# Design review: a nanobody against bacterial flavoredoxin

The target is a bacterial flavoredoxin, or possibly one domain of it: MTVDKIPDEAIVIRGGRNRPEDIERGFGTHPSGVTGISVESAIGLSIEQLAAKIPHGQIGVTSVGAVRASGGDVIRTSGRSPSHATLTGLTPQQISSLLTPTIANPAKAN

The starting nanobody, numbered sequentially along its chain: QVQLQESGGGLVQAGGSLRLSCAASGNSYDLPIMGWYRQAPGKEREFVAAIKFNGIANYADSVKGRFTISRDNAKNTVYLQMNSLKPEDTAVYYCASNGGSYWGQGTQVTVSS

The two are predicted to dock like this:
């Protein structure tokens, strides 16, 4: 009945440079009512698999455990993929600190 | 494939210290986040600490100020320095690549009062 809680070890990724101003521009409220930013999060997938539909050349990477340790949460929400989630409960600065420095998007190799 | 092997666990008195190591071997080009998790008997596995390739670390509130995670990228090894240990830190400690793709077998830490 309830969607299973995303475990702490799940990776969280978001496309782009993820500077505070980038995060602020992306803030919104998902149709489910959760306010924050869209991310991809799952277990059992590589970063390349999780980033497969992210068009950006750079991605930010963190963990659900780190988000929760900062006082936020990662909530499963519907989106463009089964891995879509919403990162909520943190300021743009806090989110940027978790997602930077970024790495090259491994799904964009070649 | 990546293989993770934890070491450094053991029995220690409350207030003591231990240093855990997690050596990564195999074809490991890109481990952007490595972490430590623990599971005590009868409880769910919980997050302890994580560290990115560039050394930025995050900690569970219960261990902040007492535990320090570090990594040596040249050796593909992640460390957890555990100070001021308490009986509630007793658990099996697992090293993992974040995302759950690779897990170690676990190392037991027992803190006696």

Nothing here was measured, and every structure and effect on binding is a computed prediction.

Round 1. If Ala50Pro, in the binder's CDR2, is tested, it should come out behind the starting design. Neither version settles into a reliable position on the target, so there are no contacts to explain the difference. Proline restricts the backbone and removes an amide hydrogen, which may be unwelcome here. The starting sequence remains the working design.

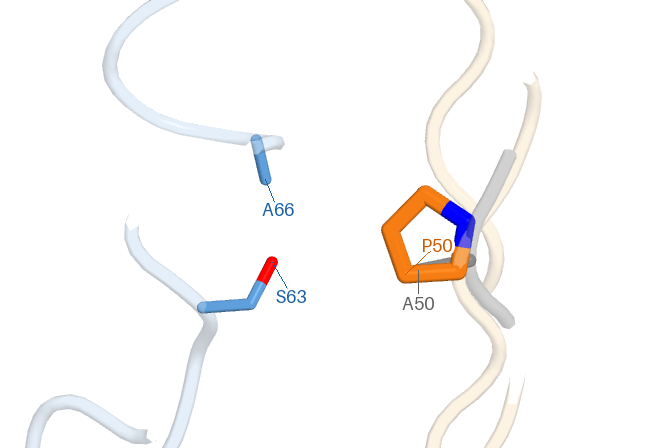
Ala50Pro near target Ser63 and Ala66, with the old side chain in gray, the new one in orange and the target's residues in blue. Throughout, dashed lines are the polar contacts of just the one model drawn; the text counts only contacts that most of the models share.

Round 2. Ser101Leu, in CDR3, is predicted to strengthen binding to the target. With serine the binder has no dependable placement, while with leucine it docks, and the new side chain lies against target Gly44, Leu45 and Ser46, where a strand runs into a loop. A larger, nonpolar side chain can cover this stretch as a small hydroxyl cannot, and probably gives the binder an anchor. Leu101 enters the working design.

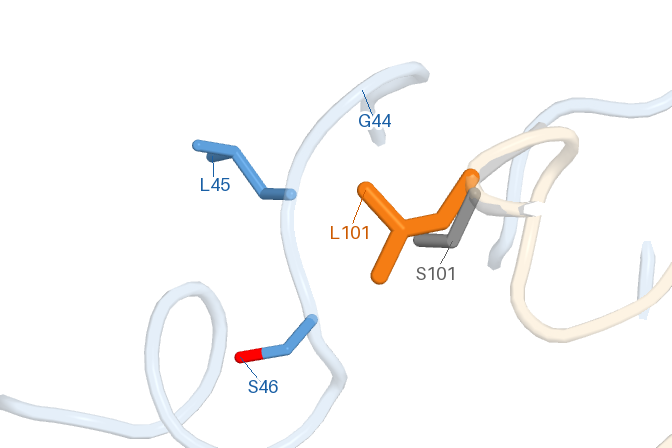
Ser101Leu beside target Gly44, Leu45 and Ser46.

Round 3. With Asn54Arg, in CDR2, predicted binding comes out much weaker than for the working design. The asparagine rests against Pro101 in a target loop, and with arginine the model can no longer place the binder with any certainty. A proline ring offers nothing to pair with a positive charge, and the long side chain may be hard to fit where a compact, neutral one sits. Asn54 stays.

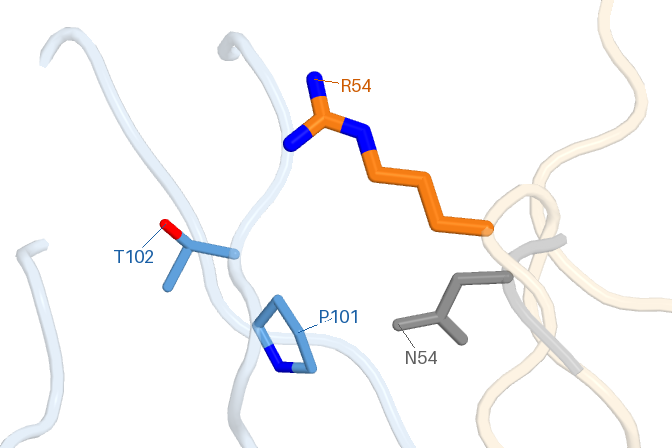
Asn54Arg beside target Pro101 and Thr102.

Round 4. If the binder is edited by Asn58Phe, in CDR2, it is expected to bind the target more strongly. Asparagine reaches only target Ala66, whereas phenylalanine also reaches target Leu98. Both are nonpolar helix residues, and a broad aromatic ring plausibly suits the surface between them. Elsewhere, binder Lys52 gains a hydrogen bond to the backbone of target Thr100, and binder Gly99 forms a backbone-to-backbone hydrogen bond with target Gly44. The salt bridge from binder Arg45 to target Glu9 is lost, evidently at an affordable cost. Phe58 is carried forward.

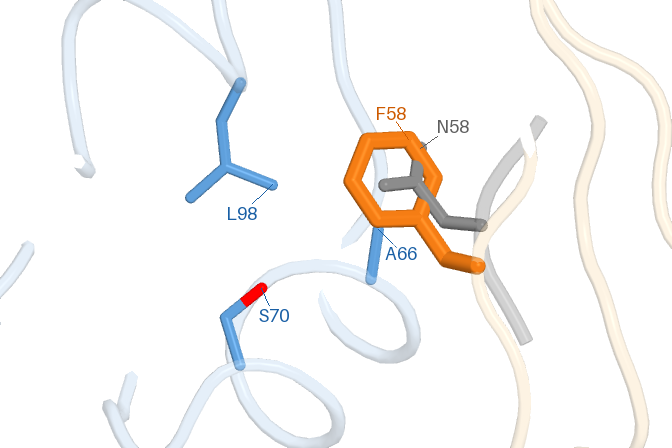
Asn58Phe among target Ala66, Ser70 and Leu98.

Round 5. Between the Pro32His variant, altered in CDR1, and the working design, the variant is predicted to bind far more weakly. The proline sits against target Ile47, Val61 and Ile103, an entirely nonpolar group, and with histidine no trustworthy complex emerges. The polar imidazole ring is probably a poor match for these hydrocarbon side chains. Pro32 is retained.

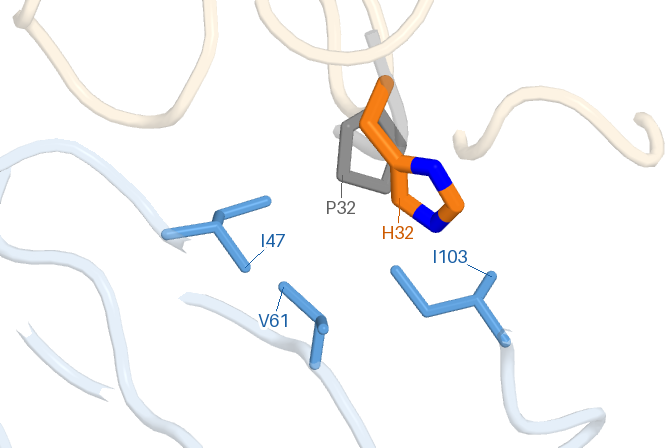
Pro32His among target Ile47, Val61 and Ile103.

Round 6. For the binder carrying Ala50Ser, in CDR2, the modelled association with the target is strongly disfavored relative to the working design. Alanine only grazes Ser63 on a target strand, yet with serine the whole binding arrangement becomes uncertain. So light a contact does not explain so large an effect, though an added hydroxyl could be costly if it is shielded from water without finding a partner. The replacement is dropped.

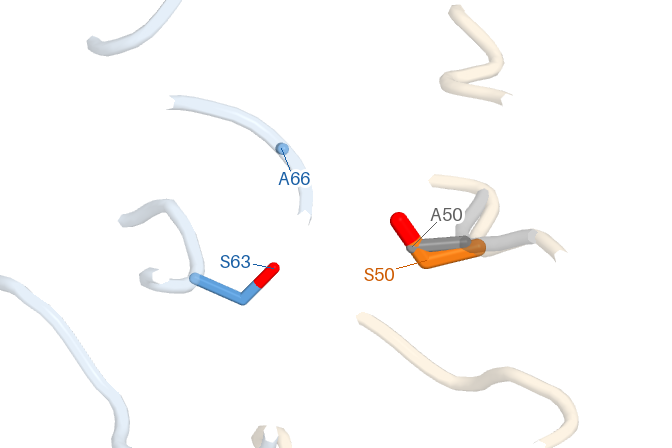
Ala50Ser near target Ser63 and Ala66, with the variant laid onto the earlier design's pose.

Round 7. Lys52Gly, in CDR2, should fall far behind the working design if tested. The lysine donates hydrogen bonds to the backbone of target Val61, Leu98 and Thr100, and without it the binder has no well-defined position. A long side chain ending in an ammonium group can reach carbonyl oxygens on separate segments of the target, which likely makes it a central anchor. Glycine offers none of that reach and may also loosen the loop. Lys52 stays.

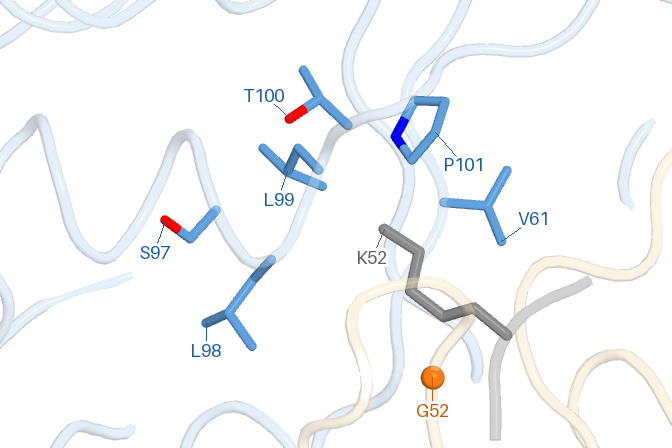
Lys52Gly beside target Val61, Leu98 and Thr100.

Round 8. Asn98Ala, in CDR3, strengthens predicted binding. Asparagine leans on target Ile47, while alanine instead meets Ile11 on a target strand. Next door, binder Gly99 adds a backbone-to-backbone hydrogen bond with target Glu9. A methyl group suits an isoleucine neighbor better than a polar amide does, and its smaller size may let the CDR3 backbone settle closer to the target. Ala98 joins the working design.

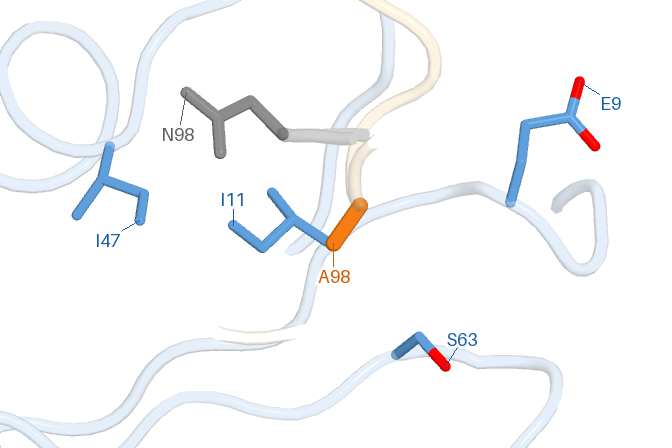
Asn98Ala among target Glu9, Ile11, Ile47 and Ser63.

Round 9. With Pro32His, now on the background containing Ala98, computed binding comes out weaker than for the working design. This time the complex holds together. Proline touches target Ile47 and Val61, and histidine keeps only Val61. Binder Tyr29 picks up target Pro106, and binder Ile33 and Lys52 gain contacts with Val61, but binder Phe53 and Asn54 lose target Ile103 and Pro101, respectively. The surrounding loops seem to adjust to the histidine without fully making up for it. The penalty is milder than in round 5 but points the same way, and Pro32 remains.

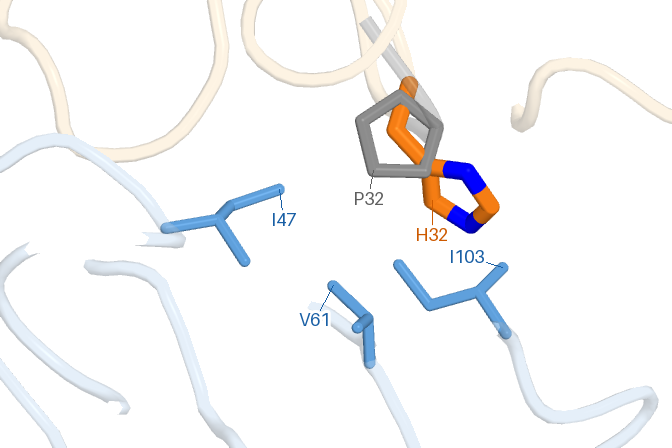
Pro32His beside target Ile47, Val61 and Ile103.

Round 10. Edited by Phe58Asn, which restores the original CDR2 residue, the binder is expected to bind less strongly. Asparagine keeps target Ala66 but gives up target Leu98. Around target Val61, binder Ile33 gains a contact and Lys52 a backbone hydrogen bond, while Pro32 loses its hold. The result mirrors round 4 and supports the idea that the ring's reach to Leu98 matters. The working design keeps Phe58.

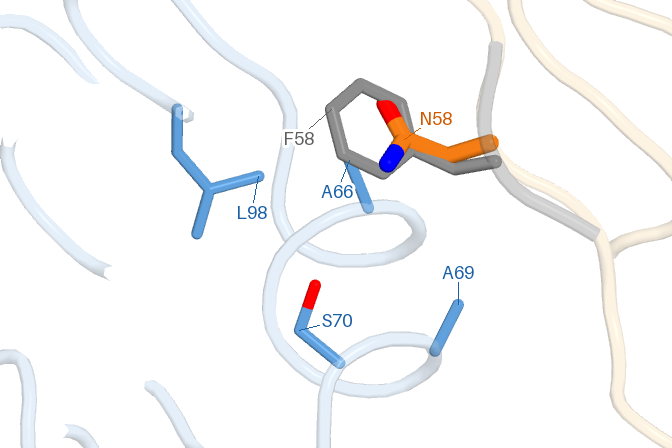
Phe58Asn among target Ala66, Ala69, Ser70 and Leu98.

Round 11. Set against the working design, the Gly100Ser variant, altered in CDR3, is the weaker predicted binder. Glycine just brushes Glu9 in a target loop, and serine presses against it more fully. The backbone of binder Phe47 also gains a hydrogen bond to target Asp8, and binder Leu101 gains a contact with target Leu45. These additions do not account for the decline. The loop may need a backbone shape that glycine adopts more easily than other residues, so more contact need not mean a better fit. Gly100 stays.

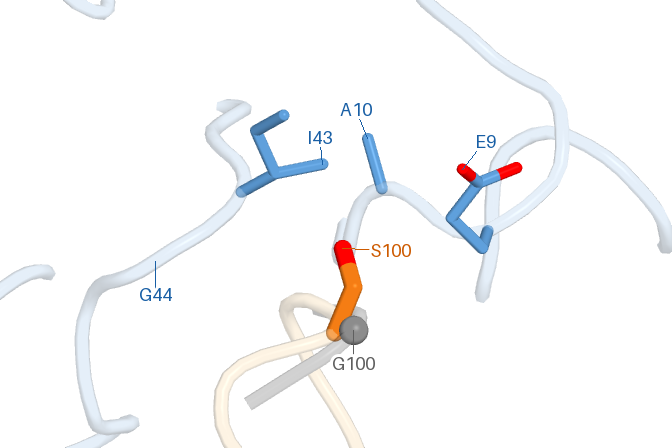
Gly100Ser near target Glu9, Ala10, Ile43 and Gly44.

Round 12. For the binder carrying Pro32Leu, in CDR1, predicted association is about on par with the working design. Leucine keeps target Ile47 and trades Val61 for Ile103. Binder Tyr29 reaches target Pro106, and binder Asp30 meets target Ser46 and hydrogen-bonds to the backbone of target Ile47, while binder Asn54 loses target Pro101. Taken with the histidine results, this suggests that nonpolar character matters more here than proline's particular shape. With no clear gain, Pro32 is kept.

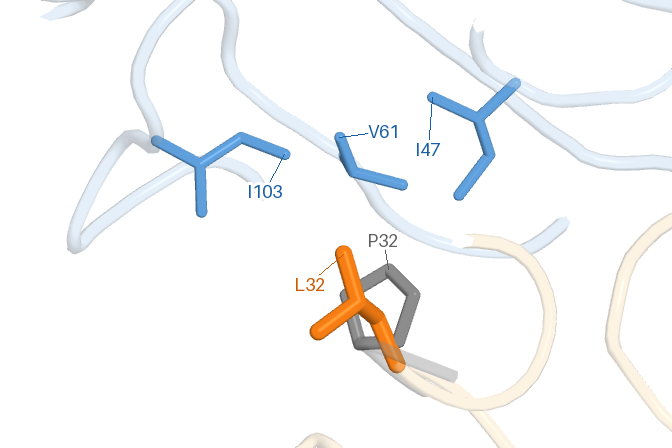
Pro32Leu among target Ile47, Val61 and Ile103.

Round 13. If Phe58Pro, in CDR2, is tested, it should come out far behind the working design. Proline touches target Ala66 but falls short of target Leu98. As with asparagine, binder Ile33 and Lys52 gain contacts with target Val61 while Pro32 loses its own. Because the contact changes match those of round 10, they cannot explain the heavier penalty, which may come from proline disturbing the binder's backbone. Phe58 remains.

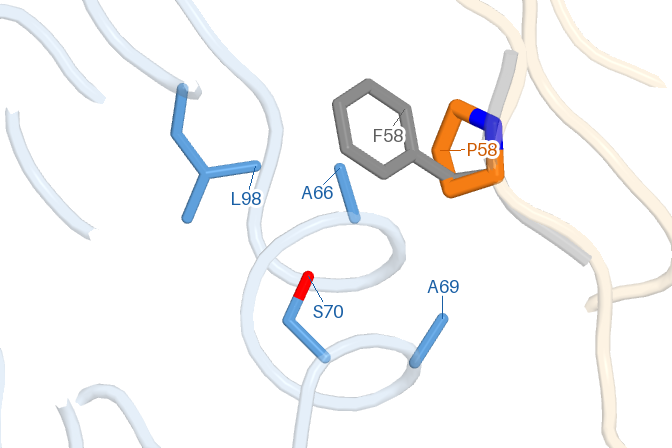
Phe58Pro among target Ala66, Ala69, Ser70 and Leu98.

Round 14. Tyr29Asn, in CDR1, is predicted to strengthen binding. Neither side chain makes a lasting contact with the target, and no contacts change elsewhere, so the interface offers no explanation. A small polar residue might favor a useful shape of CDR1, but that is conjecture. Asn29 goes into the working design.

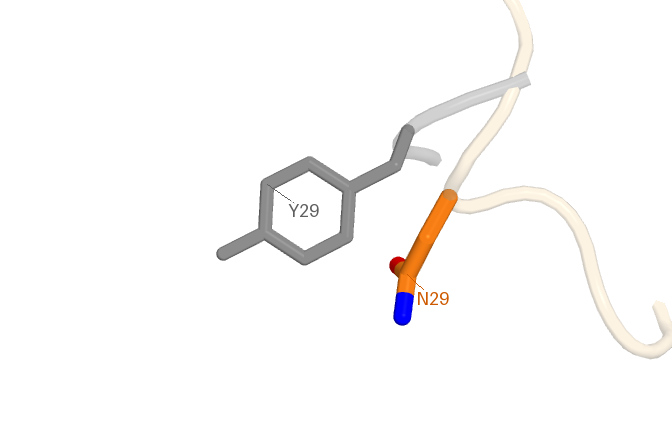
Tyr29Asn, with no target residue close enough to be drawn.

Round 15. With Gly99Ile, in CDR3, modelled binding comes out far weaker than for the working design. The glycine's backbone hydrogen-bonds to the backbones of target Glu9 and Gly44, and with isoleucine the model finds no convincing docking. Such bonds require the main chains to approach closely, which a branched side chain would probably obstruct. Gly99 is retained.

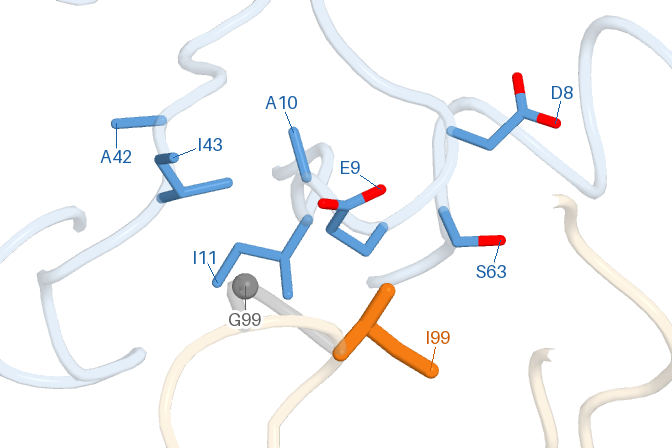
Gly99Ile near target Glu9, Ala10, Ile11, Ala42 and Ile43.

Round 16. If the binder is edited by Gly99Ala, at the same CDR3 position, it is expected to bind much less strongly. The glycine's backbone pairing with target Glu9 and Gly44 again gives way to an uncertain placement. Since even a methyl group has this effect, the site seems either to lack room for any side chain or to require backbone angles that favor glycine. Gly99 stays.

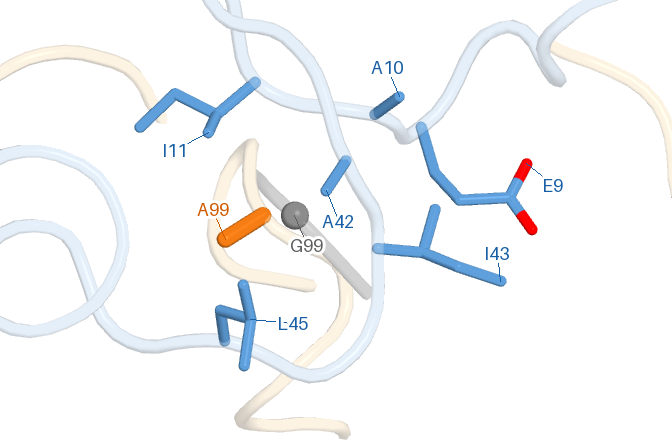
Gly99Ala near target Glu9, Ala10, Ile11, Ala42 and Ile43.

Round 17. Comparing the Ala50Asp variant, altered in CDR2, with the working design, the variant is predicted to bind more tightly. Where alanine barely reaches target Ser63, aspartate forms a hydrogen bond with it. Binder Lys52 also regains its hydrogen bond to the backbone of target Val61. A carboxylate is a good acceptor for a serine hydroxyl, and it may help position the nearby lysine too. Given the serine result in round 6, the benefit appears to need this particular reach and chemistry rather than polarity alone. Asp50 is carried forward.

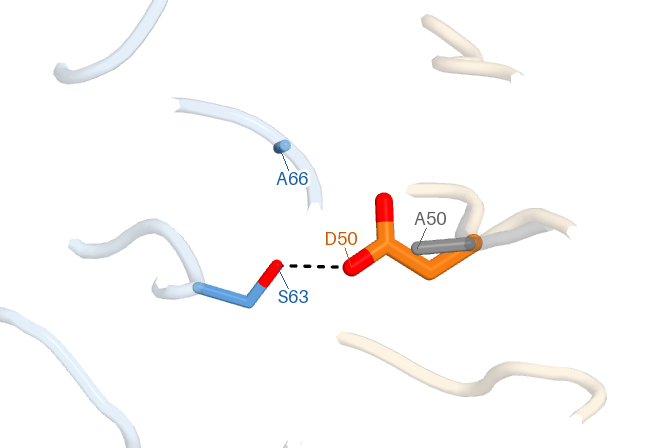
Ala50Asp beside target Ser63 and Ala66.

Round 18. For the binder carrying Gly100Phe, in CDR3, computed association is strongly disfavored relative to the working design. The ring lies against target Glu9, which glycine only skims, and no other contacts change. As with serine, a fuller contact accompanies a poorer prediction, so the contacts alone do not explain it. The loop probably depends on glycine's flexibility, and a bulky nonpolar ring beside a charged glutamate may add to the cost. Gly100 remains.

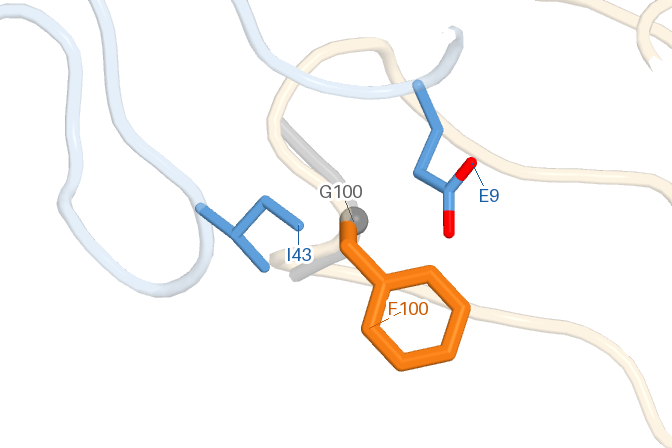
Gly100Phe beside target Glu9 and Ile43.

Round 19. Asp50Ser, in CDR2, should trail the working design by a wide margin if tested. Aspartate's hydrogen bond to target Ser63 disappears, and serine makes only glancing contact with Ser63 and target Ala66. The shorter side chain apparently brings a polar group into the interface without reaching a partner, a reading that also fits round 6. Asp50 is kept.

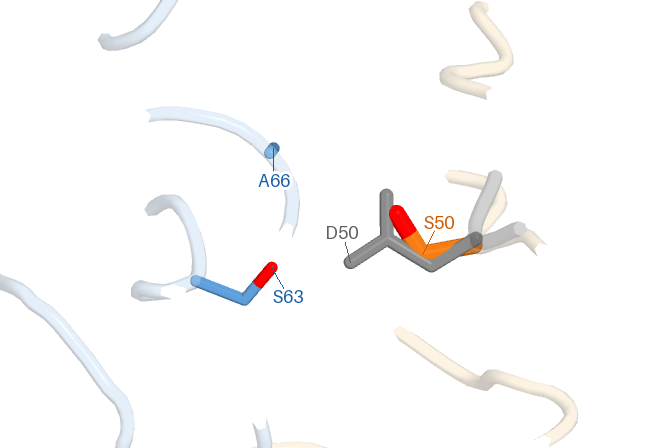
Asp50Ser beside target Ser63 and Ala66.

The best design overall is the one from round 17, Tyr29Asn/Ala50Asp/Asn58Phe/Asn98Ala/Ser101Leu. It is predicted to bind far better than the starting nanobody, and its interface is modelled with confidence.

Its sequence: QVQLQESGGGLVQAGGSLRLSCAASGNSNDLPIMGWYRQAPGKEREFVADIKFNGIAFYADSVKGRFTISRDNAKNTVYLQMNSLKPEDTAVYYCASAGGLYWGQGTQVTVSS

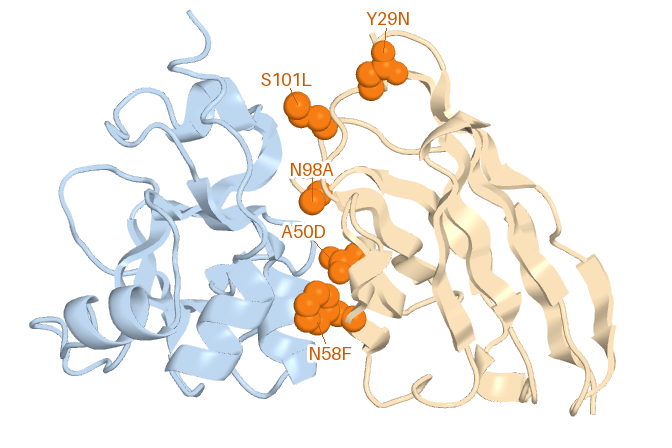
The whole final complex, with the target in pale blue, the binder in pale orange and the side chains that differ from the start as orange spheres.

Against this target, the predictions favor a few well-placed hydrogen bonds surrounded by nonpolar contact. In the binder's CDR2, they favor lysine at 52 to reach the backbone of target Val61, Leu98 and Thr100, aspartate at 50 to pair with target Ser63, and an aromatic ring at 58 to span target Ala66 and Leu98. Compact, neutral asparagine is preferred to arginine at 54, beside target Pro101.

In CDR3, they favor a close backbone approach: alanine at 98 against target Ile11, glycine at 99 to bond with the backbones of target Glu9 and Gly44, and glycine at 100. Leucine at 101 covers target Gly44 through Ser46. In CDR1, position 32 does best with a nonpolar residue, proline or leucine, against target Ile47, and asparagine at 29 is favored for reasons the contacts do not reveal.

The remaining contacts come from binder positions that were never varied, so their preferences are unknown. Ile33 meets target Val61 and Thr62, and Phe53 meets target Ile103. From the framework, Tyr37 lies against target Asp8 and Glu9, Phe47 against target Asp8 and Gly65, and Trp103 against target Glu9.

The predictions argue most strongly against adding a side chain at binder position 99 or 100, removing the one at 52, and placing serine at 50, arginine at 54 or proline at 58. They also disfavor histidine at 32, asparagine at 58 and, on less certain evidence, proline at 50.